Nanobody design against 50S ribosomal protein L24

Target, 50S ribosomal protein L24 from the TACK group: MKNAGTGKISVHLSGELREKHGRRSLRVRKGDGVAVIRGDFEGVEGTVTRVDSKRGFVFVEGVSRESADGKQVPVPLRASSLVIKKLKLDDEFRKRKVERAVREGGESGK

Starting nanobody (numbered sequentially, not by an antibody scheme): QVQLVESGGGVVQAGGSLRLSCAASGSTSSIFRMAWYRQAPGNVRRLVAAIIPDLGYINYEDSVRGRFTISRDNAENTVSLQMNSLKPEDTAIYYCNVKLKQRPGTPPTESWGQGTQVTVSS

Computed backbone of the complex, before any changes:
Amino acid sequence: MKNAGTGKISVHLSGELREKHGRRSLRVRKGDGVAVIRGDFEGVEGTVTRVDSKRGFVFVEGVSRESADGKQVPVPLRASSLVIKKLKLDDEFRKRKVERAVREGGESGK
Amino acid sequence: QVQLVESGGGVVQAGGSLRLSCAASGSTSSIFRMAWYRQAPGNVRRLVAAIIPDLGYINYEDSVRGRFTISRDNAENTVSLQMNSLKPEDTAIYYCNVKLKQRPGTPPTESWGQGTQVTVSS
């Protein structure tokens, strides 16, 4: 069941991003760089191409399969299969959200 | 091609400790994820712990969290599993596993070790 009317999809941040921004997760957006950490596509890295908040799915560049017709069909992924490696910081609201967590929480996490 | 050699298995009393080690050789620059799995008699092989070094990501099976520690030696392409407070239910064959970085749209490529027996006696 999706969240009550919001459809927010939070994805864990890489260790580097956790250290830099002092948070463990962030709402994923189109343009973020992610890695797939489980499932048939584990090991694939790519850019988020679409987020389906209603159904709770994330789509990643190159993550697709061939249908019976021979067409390439995007494979939806759940947040739990992804880690954000690279944030798209294209607006001031998102920049401020990640900046406000930068205080004592920035020690090394390996 | 990645070859994996496990070591460190054996017999230990309940409450004891063992350290498993897995050395990777061959085309190791493309390793994405290193992991330990285990298989008890009559059961399917299950993940115990995994590390994705480039992401700083570590995951543990719930039953071993707090007792087992996975770590990687960057210079040696070696992954270790420190197993403390061992219980008879931890008895299993432990397998080292690596998964390689893959291009989008290709199937995952992985390698397995031959396994090392861990036996925890009451």

All structures and binding outcomes described here were predicted by computation, and none was measured.

Round 1. The binder change L55F greatly reduced predicted binding relative to the starting design, which remained the incumbent. In CDR2, L55 had nestled against the target's strand residues A35, V83 and K85 and made a backbone-to-backbone hydrogen bond with target G15. The variant could not be placed reliably on the target, suggesting that this site suited leucine but not a broad, rigid ring.

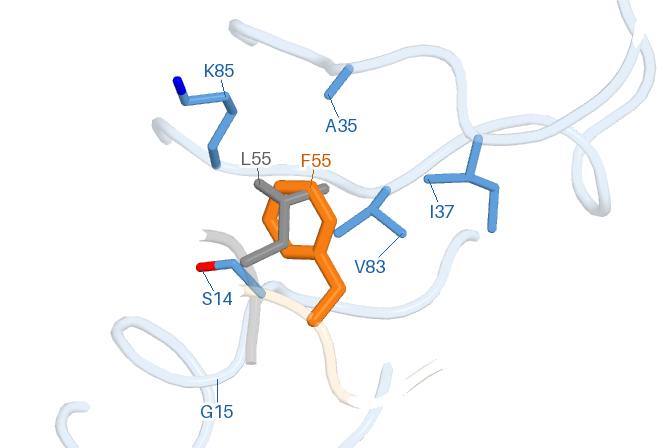
L55F beside target S14, G15, A35, I37, V83 and K85, with the old side chain gray, the new one orange and target residues blue. These views use one predicted model apiece and draw its polar contacts as dashes; a bond that most other predictions lack is treated as absent in the text.

Round 2. With I52F, also in CDR2, predicted binding improved, and the variant became the incumbent. Isoleucine and phenylalanine both rested against target I37. The ring may have covered that hydrophobic side chain more fully, although no new contact partner explained the gain.

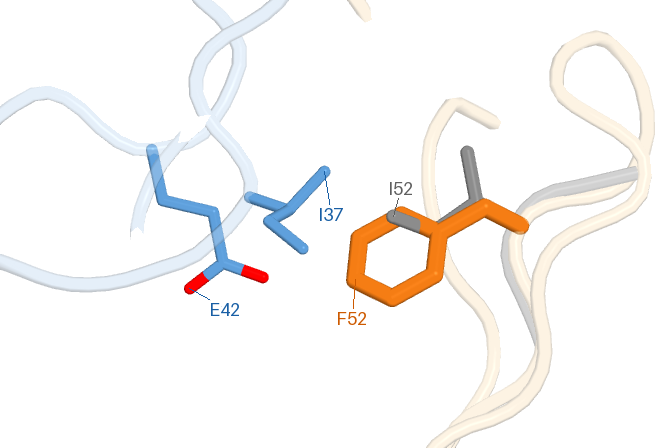
I52F with target I37 and E42.

Round 3. F52M/G56Q reduced predicted binding and was dropped. In CDR2, M52 kept target I37 and reached E42, while Q56 retained glycine's backbone hydrogen bond to target R18 and added packing against G15. Binder K101 gained a salt bridge with target E45, but binder F32 lost target A35, and binder Q102 stopped packing against target G43 and V44. The losses may have outweighed the gains, but neither change could be blamed individually.

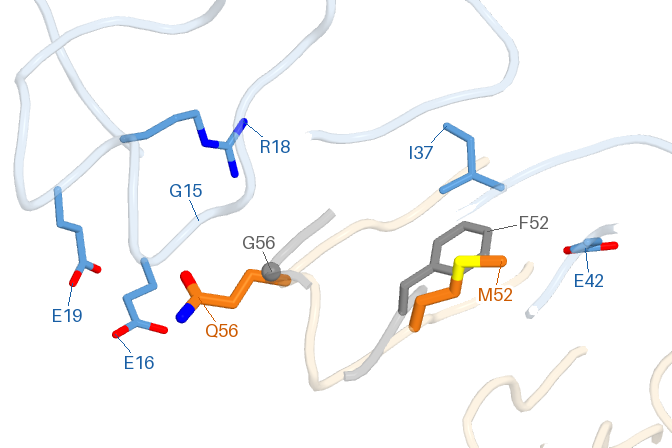
F52M/G56Q with target G15, E16, R18, E19, I37 and E42.

Round 4. Predicted binding was reduced by R33L/K99R, so the incumbent stayed. Binder R33 in CDR1 and K99 in CDR3 had each lain against target E42 and formed a salt bridge with it. R99 preserved both interactions, whereas L33 only grazed E42, and binder Q102 lost its packing against target G43. Removing a positive charge beside the glutamate was a plausible cause, though the changes were not tested separately.

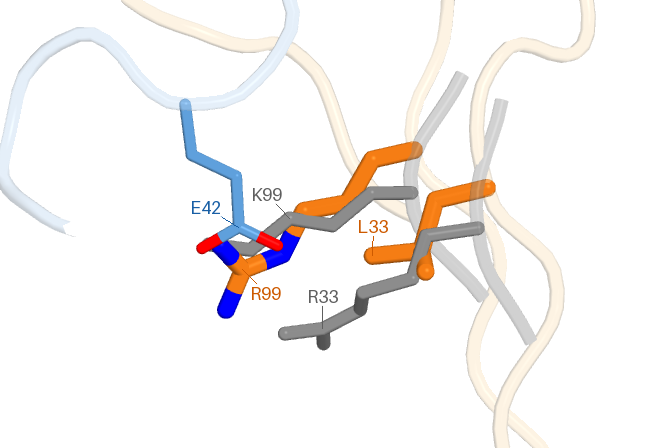
R33L/K99R with target E42.

Round 5. L55R sharply reduced predicted binding and was discarded. No dependable bound arrangement emerged to replace leucine's fit against target A35, V83 and K85. A long, charged side chain probably suited this largely nonpolar patch poorly, especially next to the positive K85.

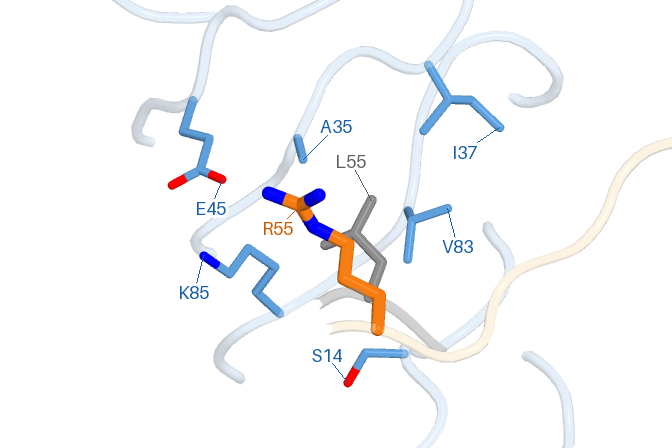
L55R laid onto the earlier design's pose, with target S14, A35, I37, E45, V83 and K85.

Round 6. G105S left predicted binding essentially unchanged, and the incumbent kept its glycine. This CDR3 residue had only brushed target G62, and serine found no lasting partner. In this binding arrangement the position seemed peripheral enough for a small side chain to matter little.

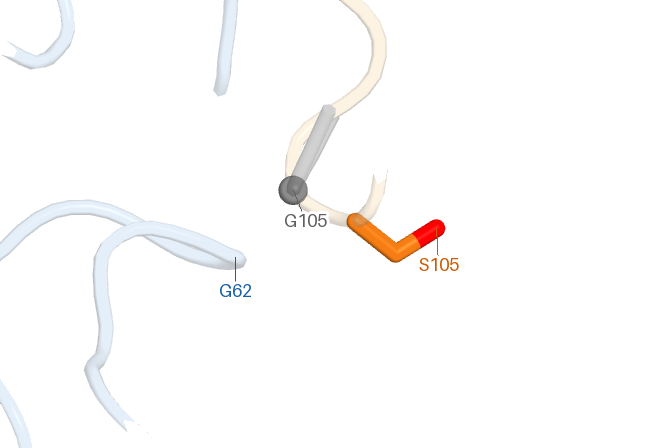
G105S with target G62.

Round 7. After G56P, predicted binding was greatly reduced, and the change was not kept. The backbone of binder G56 had hydrogen-bonded to target R18, whereas the variant's placement was uncertain. Proline lacks an amide hydrogen and restricts backbone angles, either of which could have disturbed this part of CDR2.

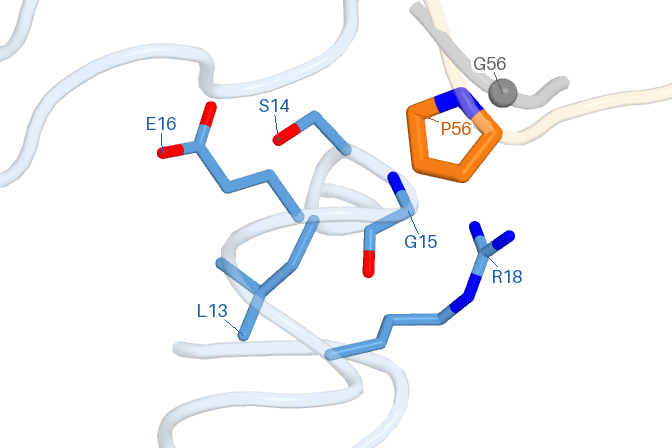
G56P laid onto the earlier design's pose, with target L13, S14, G15, E16 and R18.

Round 8. Y57A reduced predicted binding, leaving the incumbent in place. The CDR2 tyrosine had leaned on target H12 and I37, while alanine scarcely reached target I37 and V83. A methyl group was apparently too small to replace the ring's packing surface.

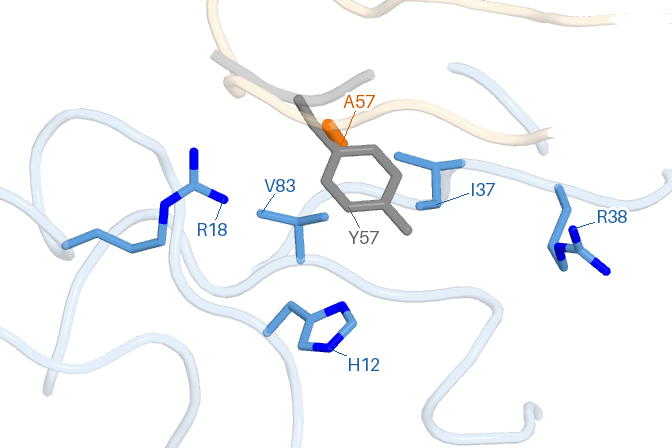
Y57A with target H12, R18, I37, R38 and V83.

Round 9. L55F, this time in the design carrying F52, greatly reduced predicted binding and was rejected. Leucine's packing against target A35, V83 and K85 and its backbone bond to G15 again gave way to an unreliable complex. The apparent preference for leucine thus held with either residue at binder position 52.

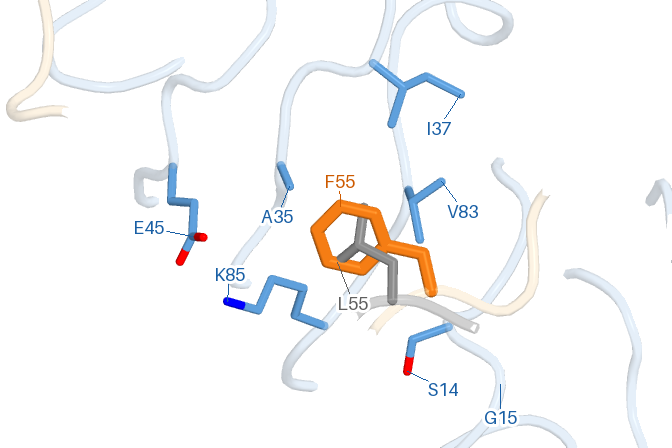
L55F with target S14, G15, A35, I37, E45, V83 and K85.

Round 10. The CDR1 change F32D reduced predicted binding and was set aside. Phenylalanine had covered target A35, E42 and G43, whereas aspartate put a negative charge near E42. The binder shifted, and its Y57 gained a hydrogen bond to target H12, but its G56 lost the bond to target R18 and its Q102 no longer packed against target G43 and V44. Charge repulsion and lost packing probably both contributed.

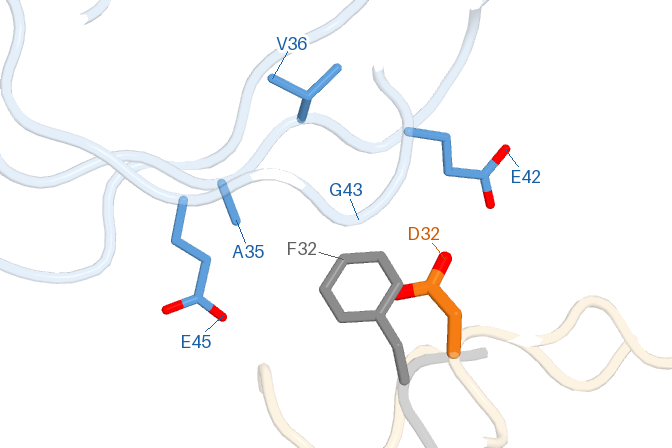
F32D with target A35, V36, E42, G43 and E45.

Round 11. Predicted binding was reduced with Y57D, and tyrosine was retained. Aspartate formed a salt bridge with target R18 but gave up the ring's contacts with target H12 and I37. Together with Y57A, this suggested that packing mattered more here than an added charge pair.

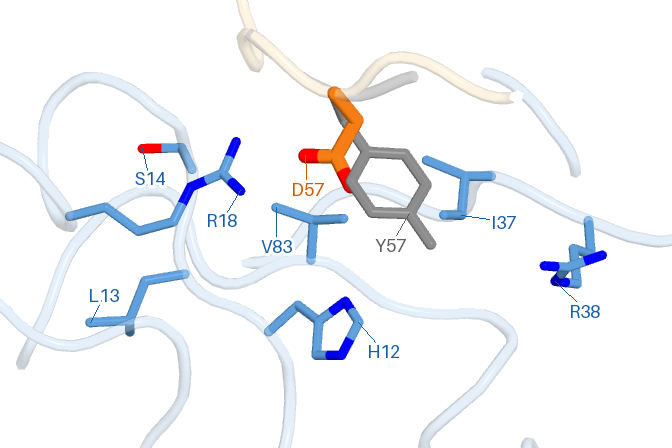
Y57D with target H12, L13, S14, R18, I37, R38 and V83.

Round 12. F32M/G56E improved predicted binding, and both changes joined F52 in the incumbent. M32 lay against target G43 and E45, where phenylalanine had met A35, E42 and G43. E56 kept the backbone bond to target R18 and added packing against G15 in the target helix. As the binder repositioned, its Y57 hydrogen-bonded to target R38 and its K99 to the backbone of target E42. Less favorably, binder K101 approached the like-charged target K85, and binder Q102 lost its packing against target G43 and V44. The gain may have reflected this overall rearrangement, and neither change could take sole credit.

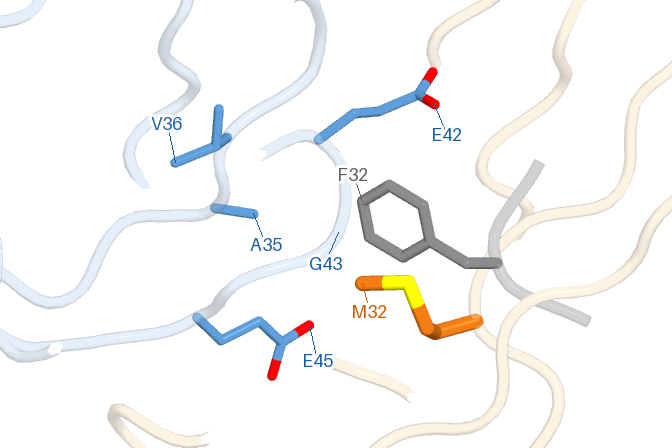
F32M with target A35, V36, E42, G43 and E45.

Round 13. G105K strongly reduced predicted binding and was not carried forward. In the repositioned incumbent, G105 made a backbone-to-backbone hydrogen bond with target E45. Lysine instead lay against target Q72. Binder K99 gained packing against target E42, but binder Y57 lost its bond to target R38 and binder P108 left target V44. The long side chain probably kept CDR3 from approaching the target strand as before.

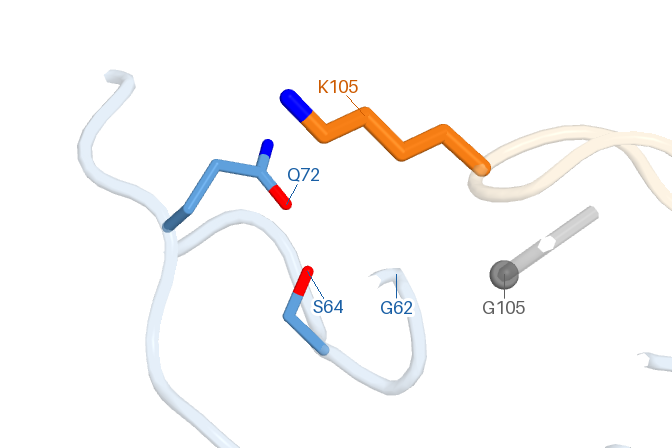
G105K with target G62, S64 and Q72, the old binder laid onto the new pose.

Round 14. With E56Y, predicted binding was reduced, so glutamate stayed. Tyrosine still touched target G15 and added packing and a hydrogen bond with target E19. However, the backbone bond to target R18 disappeared, and neighboring binder L55 lost contact with target A35. Accommodating the ring may have unseated CDR2.

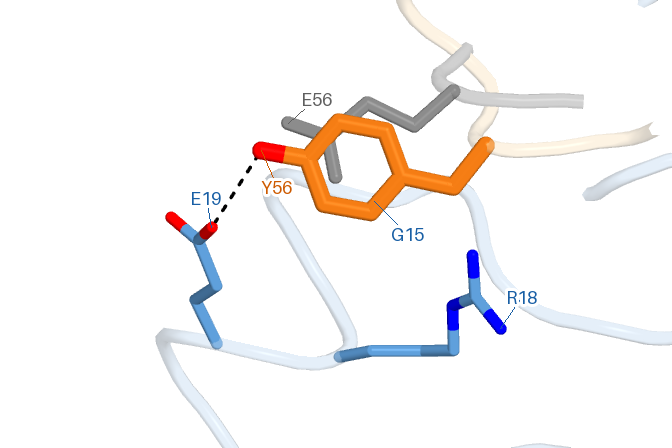
E56Y with target G15, R18 and E19.

Round 15. P107G greatly reduced predicted binding, and the incumbent stood. This CDR3 proline had made only glancing contact with target V44, and glycine made no persistent contact, a difference too small to explain the result. Nearby, binder G105 lost its backbone bond with target E45 and binder P108 lost target G43, while binder Y57 traded its bond to target R38 for packing against H12. Proline's rigidity may have held the loop in shape.

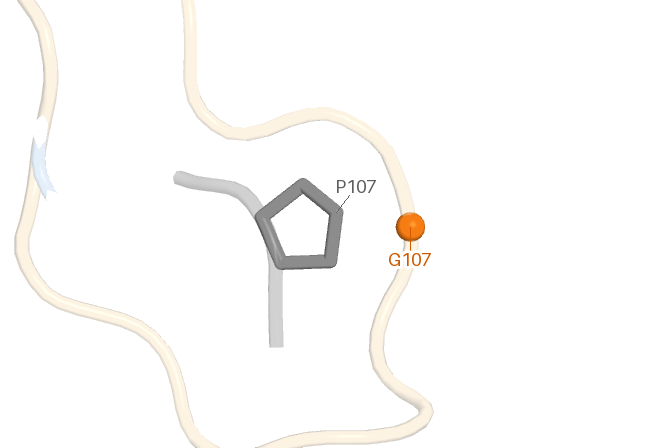
P107G with the old binder laid onto the new pose and no target residue near enough to draw.

Round 16. Predicted binding was steeply reduced by G105L, which was discarded. Leucine only skimmed target G62 and S64, and the backbone bond to target E45 was gone. The binder moved, losing the packing of its E56 against target G15 and of its P108 against target G43. As with lysine, bulk seemed the likely problem. The tolerated serine was smaller and had been tried before the E45 bond appeared.

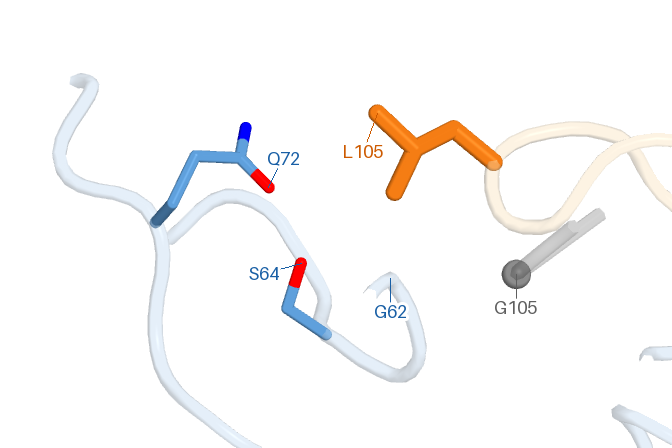
G105L with target G62, S64 and Q72, the old binder laid onto the new pose.

Round 17. F52I/E56G, which restored the starting CDR2, greatly reduced predicted binding and was dropped. Binder F52 had contacted target I37 and E42, and binder E56 had engaged target G15 and R18. Without them, no trustworthy binding position was found. This variant differed from the start only by F32M, so methionine apparently depended on one or both CDR2 changes.

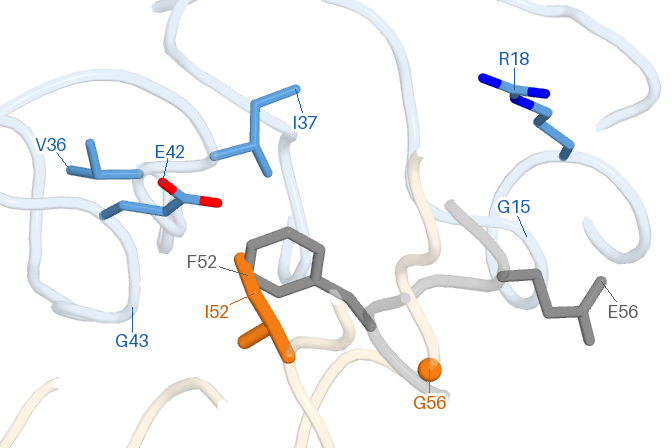
F52I/E56G with target G15, R18, V36, I37, E42 and G43.

Round 18. M32W improved predicted binding and gave a new incumbent. Where methionine had touched target G43 and E45, tryptophan spanned I37, E42 and G43 and hydrogen-bonded to E42. The binder shifted, its E56 bonding to the backbone of target E16 and its Y57 both packing against and hydrogen-bonding to target H12. Binder R33 and F52 lost their contacts with target E42, including the R33 salt bridge. The indole's broad surface and hydrogen-bond donor plausibly suited this junction of hydrophobic and acidic residues.

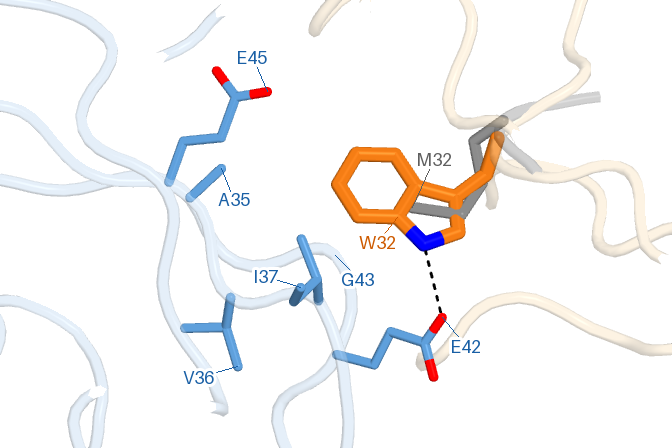
M32W with target A35, V36, I37, E42, G43 and E45, the old binder laid onto the new pose.

The best design overall carried F32W/I52F/G56E. Its predicted binding was greatly improved over the start, and its interface was modelled with confidence.

Final nanobody: QVQLVESGGGVVQAGGSLRLSCAASGSTSSIWRMAWYRQAPGNVRRLVAAIFPDLEYINYEDSVRGRFTISRDNAENTVSLQMNSLKPEDTAIYYCNVKLKQRPGTPPTESWGQGTQVTVSS

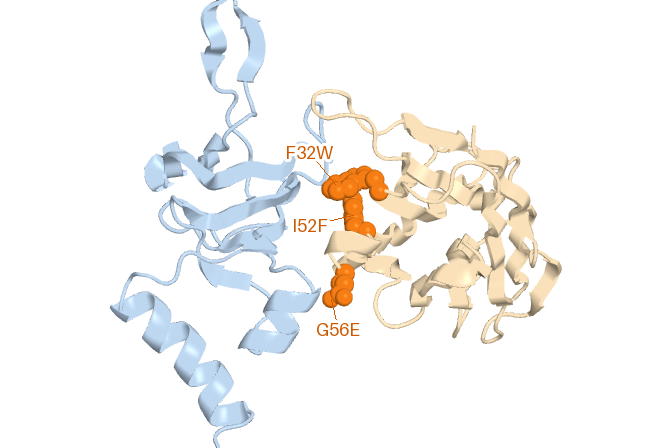
The whole final complex, with the target pale blue, the binder pale orange and side chains that differ from the start as orange spheres.

Against this target, the predictions favored hydrophobic packing on the strand residues A35, I37 and V83, bordered by polar contacts. In CDR2, that meant leucine at 55 against target A35, V83 and K85, phenylalanine at 52 against target I37, and tyrosine at 57 across target H12, I37 and V83. Glutamate at binder position 56, never tested alone against glycine, accompanied backbone-mediated hydrogen bonds with the target helix at G15, E16 and R18. Around target E42 and G43, the favored binder offered a large aromatic hydrogen-bond donor at 32, a positive side chain at 99 and packing from P108, with G105 and P107 probably preserving the shape of CDR3.

The predictions disfavored phenylalanine or arginine at binder position 55, proline or tyrosine at 56, loss of the ring at 57, aspartate at 32, bulky side chains at 105 and glycine at 107. A new salt bridge or hydrogen bond did not by itself improve predicted binding when it cost established packing or backbone contacts.